Interviewer: What is the target?

Designer: Peptidyl-tRNA hydrolase from Pterygota, the winged insects, possibly just one domain of it. The binder is an antibody Fv.

Interviewer: And the site?

Designer: The target's N-terminal loop, plus a helical stretch and the loop after it. Every structure and outcome here is a computed prediction, not a laboratory measurement.

Interviewer: The target sequence is: MLFFSKPLKLVVVIRVDLKLTKGKTASQAAHAAVSCFKKALDTKESVAMKWFNLGQPKIVLKVDTEDEIMNLRQKAIDSDLVTALIRDAGRTQIASNTVTCLGIGPDYDEKIDAIVKDLKLL

The starting antibody, numbered sequentially along each chain, is: VH: EVQLVESGGGLVQPGGSLRLSCVASGFTFSGSPMNWVRQAPGKGLEWLSYISRNSLEIYYADSVKGRFTISRDNAKNSMYLQMNSLRAEDTAVYYCVRAVIRRLPSLVAQNLESWGQGTLVTVSS VL: DIVMTQSPLSLPVTPGEPASISCRSSQSLVFDDYNILDWYLQKPGQSPQLLIYLASNRLSGVPDRFSGSGSGTDFTLKISRVEAEDVGVYYCMQFYESRTFGQGTRLEIK

Do heavy-chain S52->T and L56->N make this binder stickier?

Designer: Yes, stickier, as predicted. Both sit in CDR-H2. T52 rests against target N53 as serine did, while N56 keeps leucine's contact with target M49 and adds a hydrogen bond to N53. That polar pairing may explain the gain, though neither mutation appears alone. This variant becomes the parent.

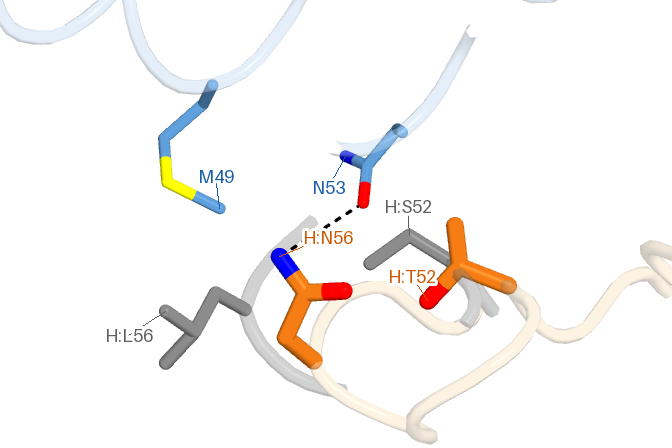
Heavy-chain S52->T and L56->N beside target M49 and N53, with old side chains gray, new ones orange and target residues blue. Each close-up shows one of several predicted models, with close polar atoms joined by dashes; a bond that most other predictions lack is treated as absent in the text.

Interviewer: What's light-chain Y96->F likely to do to binding?

Designer: Likely nothing. Either ring at this CDR-L3 position lies against target F4, so the hydroxyl seems dispensable. The parent stays.

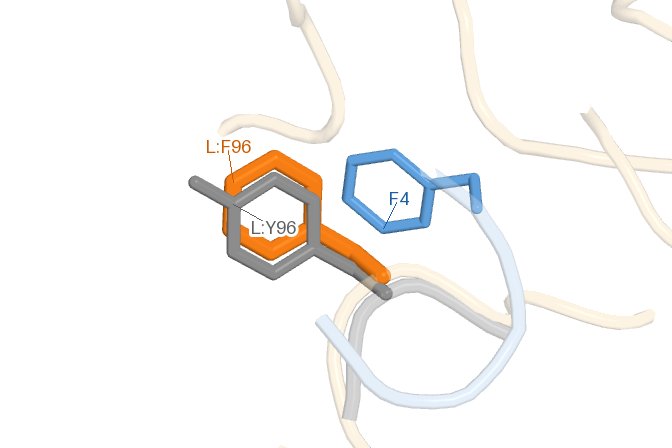
Light-chain Y96->F with target F4.

Interviewer: Would you estimate that heavy-chain N35->G with N54->L strengthens, weakens or preserves binding?

Designer: Preserves it, by this estimate. Glycine gives up a marginal CDR-H1 contact with target F3, and leucine in CDR-H2 meets target F52 as asparagine did. Elsewhere, heavy-chain R103 trades its links to target D109 and the L8 backbone for a hydrogen bond to the L54 backbone. Neither mutation is kept.

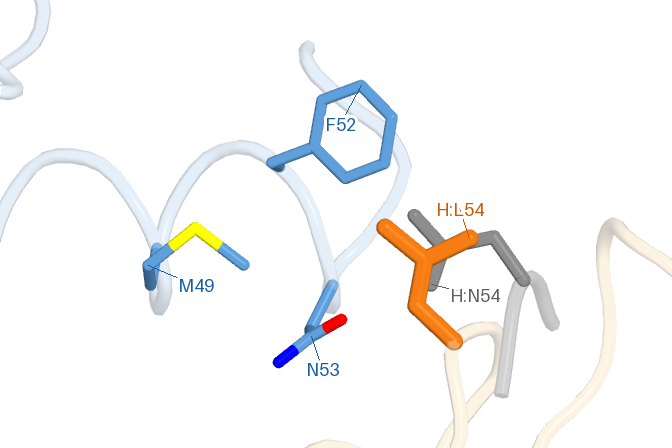
Heavy-chain N54->L with target M49, F52 and N53.

Interviewer: Is heavy-chain R103->Y harmful or helpful?

Designer: Neither, in the prediction. This CDR-H3 arginine forms a salt bridge with target D109 and a hydrogen bond to the L8 backbone. Tyrosine loses those, keeps the P57 contact, and lies against P7 and L54, bonding to the latter's backbone. The exchange seems even, and the parent stands.

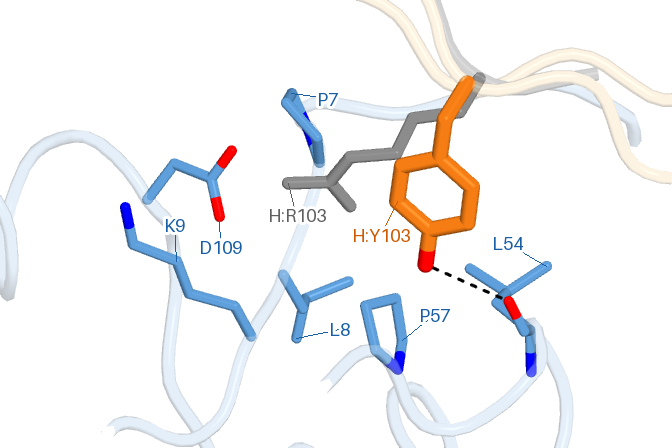
Heavy-chain R103->Y with target P7, L8, K9, L54, P57 and D109.

Interviewer: What's the binding consequence of heavy-chain Y59->I with light-chain F95->V?

Designer: Decline, as modelled. In CDR-H2, position 59 switches from target L2 to F3. In CDR-L3, the smaller valine still touches F3, but heavy-chain Q110 stops nestling against it. Losing the aromatic rings probably loosens the fit, though I can't apportion blame. Both mutations are dropped.

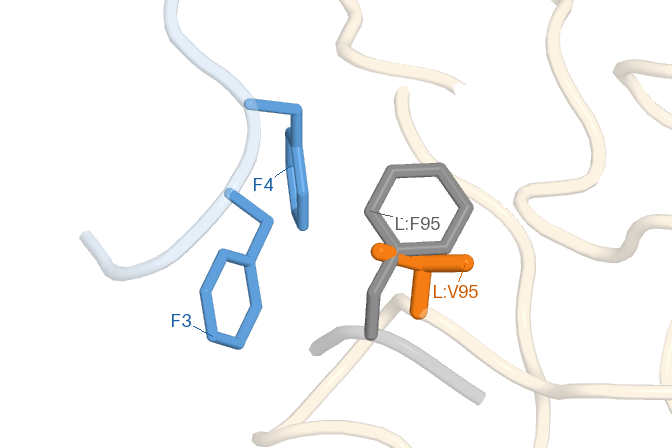
Light-chain F95->V with target F3 and F4.

Interviewer: Does heavy-chain E57->D make it stickier?

Designer: No, it's predicted to be about equally sticky. The CDR-H2 glutamate only grazes target N53, while the shorter aspartate hydrogen-bonds to it. An exposed bond may gain little over bonding to water. The parent is unchanged.

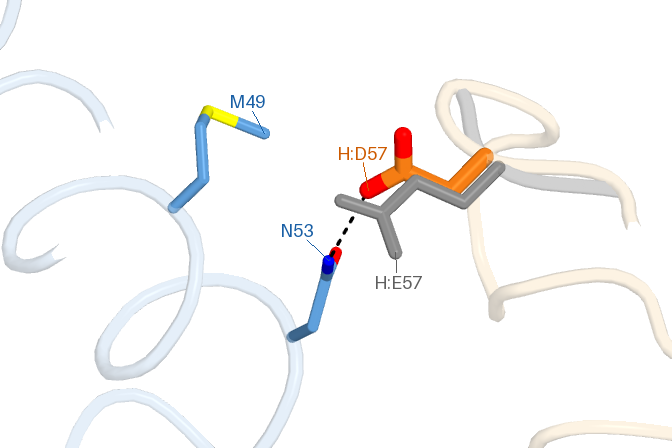
Heavy-chain E57->D with target M49 and N53.

Interviewer: What would you expect from light-chain R99->Y?

Designer: Likely no change in binding. In CDR-L3, tyrosine lies against target F3 just as arginine does, suggesting the positive charge isn't essential. Heavy-chain R103 again switches to the target's L54 backbone. Arginine stays.

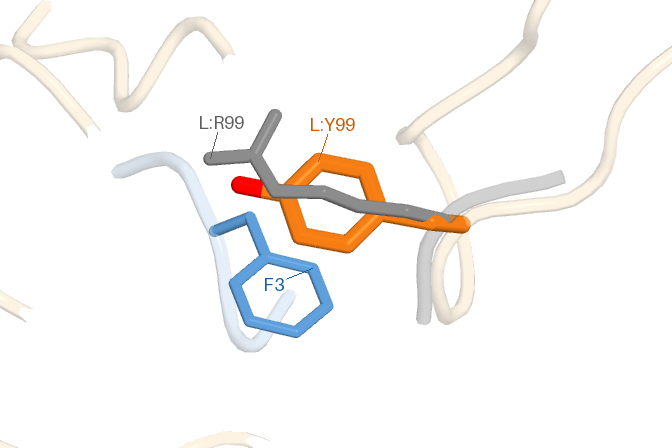
Light-chain R99->Y with target F3.

Interviewer: What's your best estimate for heavy-chain Q110->W with light-chain R99->S?

Designer: Binding weakens greatly, by this estimate. Tryptophan in CDR-H3 keeps glutamine's contacts with target F3, including a backbone hydrogen bond, and also reaches L2, F4 and L54. Serine still touches F3, so lost contacts don't explain it. Tryptophan might crowd the loop, or serine might offer too little surface. Both are discarded.

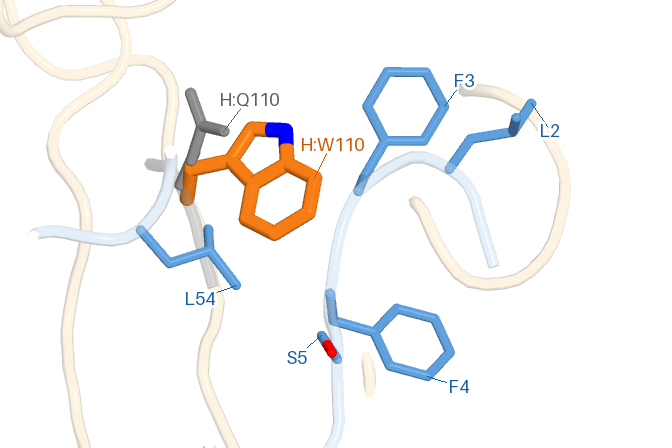
Heavy-chain Q110->W with target L2, F3, F4, S5 and L54.

Interviewer: Is heavy-chain I101->Y with light-chain Y96->F harmful or helpful?

Designer: Harmful, according to the prediction. F96 still meets target F4 and was neutral alone, so suspicion falls on Y101 in CDR-H3. It keeps isoleucine's contact with target L54, adds G55 and hydrogen-bonds to the N53 backbone. Those additions don't explain a decline, but the ring may fit less comfortably. The parent holds.

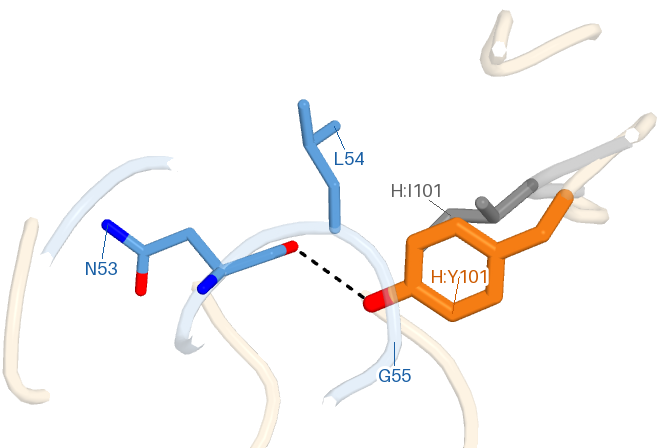
Heavy-chain I101->Y with target N53, L54 and G55.

Interviewer: A verdict on the effect of light-chain R99->G on binding?

Designer: Decline, and a large one is predicted. Without a side chain, this position hardly reaches target F3, and glycine may also loosen CDR-L3. Since tyrosine is tolerated, I infer that bulk matters here. The mutation is dropped.

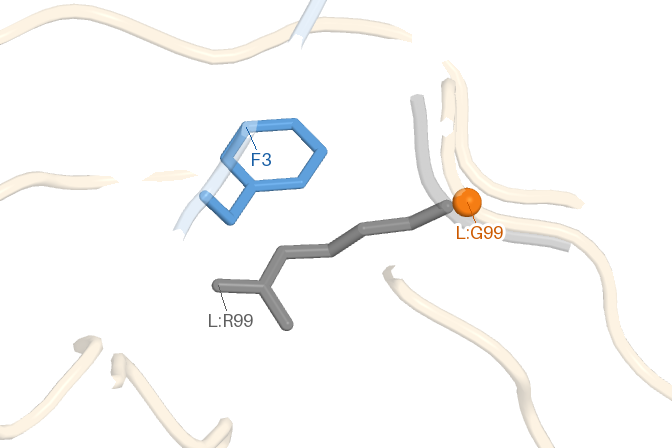
Light-chain R99->G with target F3.

Interviewer: Do light-chain I36->N and R99->P make it stickier?

Designer: No, far less sticky, as computed. In the parent, I36 in CDR-L1 touches target F4 and R99 touches F3. This variant has no reliably predicted placement, so I can't describe new contacts. Added polarity beside F4 or a backbone constrained by proline could be responsible. Neither is kept.

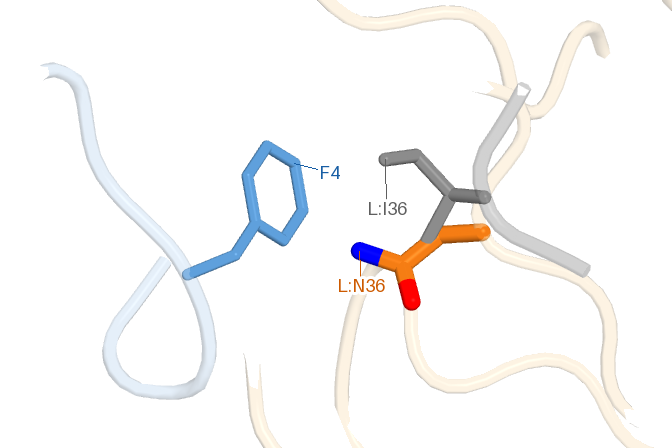
Light-chain I36->N with target F4.

Interviewer: What's heavy-chain S106->F likely to do to binding?

Designer: Likely nothing. Serine and phenylalanine alike only brush target S5, K6 and P7 from CDR-H3, so the ring seems to find no pocket. The parent stays.

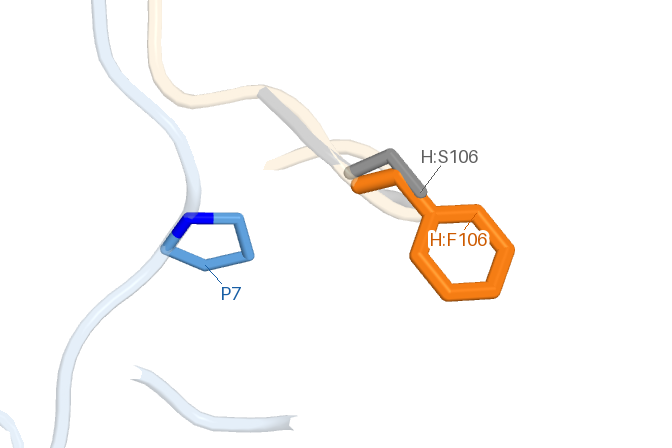
Heavy-chain S106->F with target P7.

Interviewer: Does heavy-chain Q110->L strengthen, weaken or preserve binding?

Designer: Strengthens it, by this estimate. Leucine keeps both the backbone hydrogen bond and the side-chain contact with target F3. A similarly sized nonpolar group plausibly suits that ring better than an amide does. The gain comes even though heavy-chain R103 loses its links to target L8 and D109. This is the new parent.

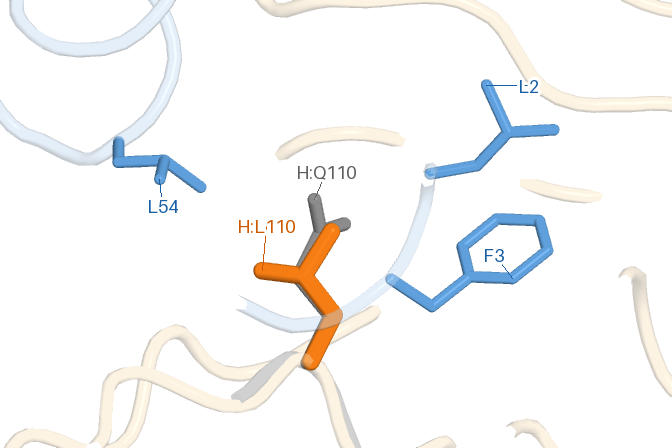
Heavy-chain Q110->L with target L2, F3 and L54.

Interviewer: Is heavy-chain R53->L harmful or helpful?

Designer: Helpful, the prediction says. The CDR-H2 arginine hydrogen-bonds to the backbone of target F52, whereas leucine only skims F52, N53 and G55. The contacts don't explain the gain, though shedding a flexible, charged side chain might. It is carried forward.

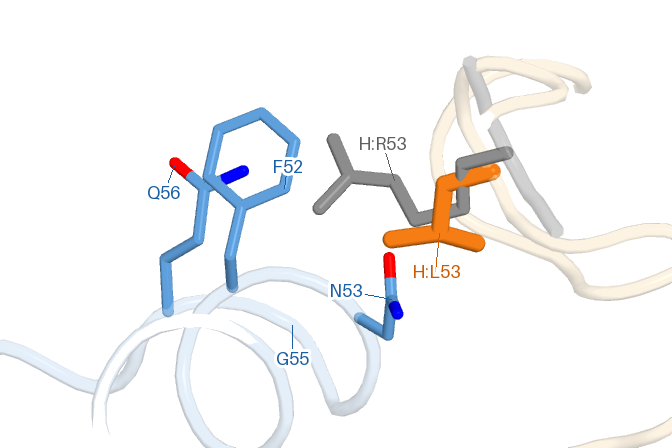
Heavy-chain R53->L with target F52, N53, G55 and Q56.

Interviewer: Which design is best overall?

Designer: The one combining heavy-chain S52->T, R53->L, L56->N and Q110->L with the original light chain. It is predicted to bind far better than the start, with a confidently modelled interface.

Its sequence is: VH: EVQLVESGGGLVQPGGSLRLSCVASGFTFSGSPMNWVRQAPGKGLEWLSYITLNSNEIYYADSVKGRFTISRDNAKNSMYLQMNSLRAEDTAVYYCVRAVIRRLPSLVALNLESWGQGTLVTVSS VL: DIVMTQSPLSLPVTPGEPASISCRSSQSLVFDDYNILDWYLQKPGQSPQLLIYLASNRLSGVPDRFSGSGSGTDFTLKISRVEAEDVGVYYCMQFYESRTFGQGTRLEIK

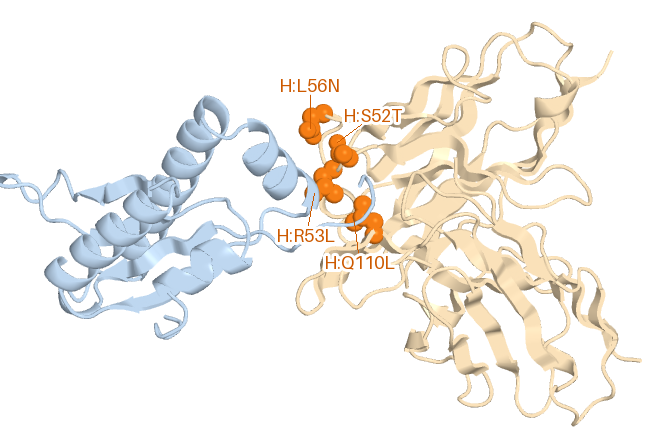
The whole final complex, with the target pale blue, the binder pale orange and side chains that differ from the start as orange spheres.

Interviewer: So what does this target want from a binder?

Designer: The predictions favor a largely aromatic and nonpolar cradle for its N-terminal loop. Target F3 is held by heavy-chain W47, Y50 and L110 and light-chain F95 and R99. Target F4 is held by heavy-chain L107 and light-chain F31, I36 and Y96. Heavy-chain V108 and L110 make backbone hydrogen bonds to that loop, and Y59 covers target L2.

At the helix, they favor heavy-chain T52 with N56 for target N53, leucine over arginine at heavy-chain 53, and isoleucine at heavy-chain 101 against target L54. Light-chain 99 seems to need a large side chain, charged or not.

They disfavor stripping that side chain away, or shrinking heavy-chain Y59 and light-chain F95 together. Bulky rings at heavy-chain 101 and 110 also look risky, though both come paired with other mutations: touching more of this target doesn't necessarily improve predicted binding.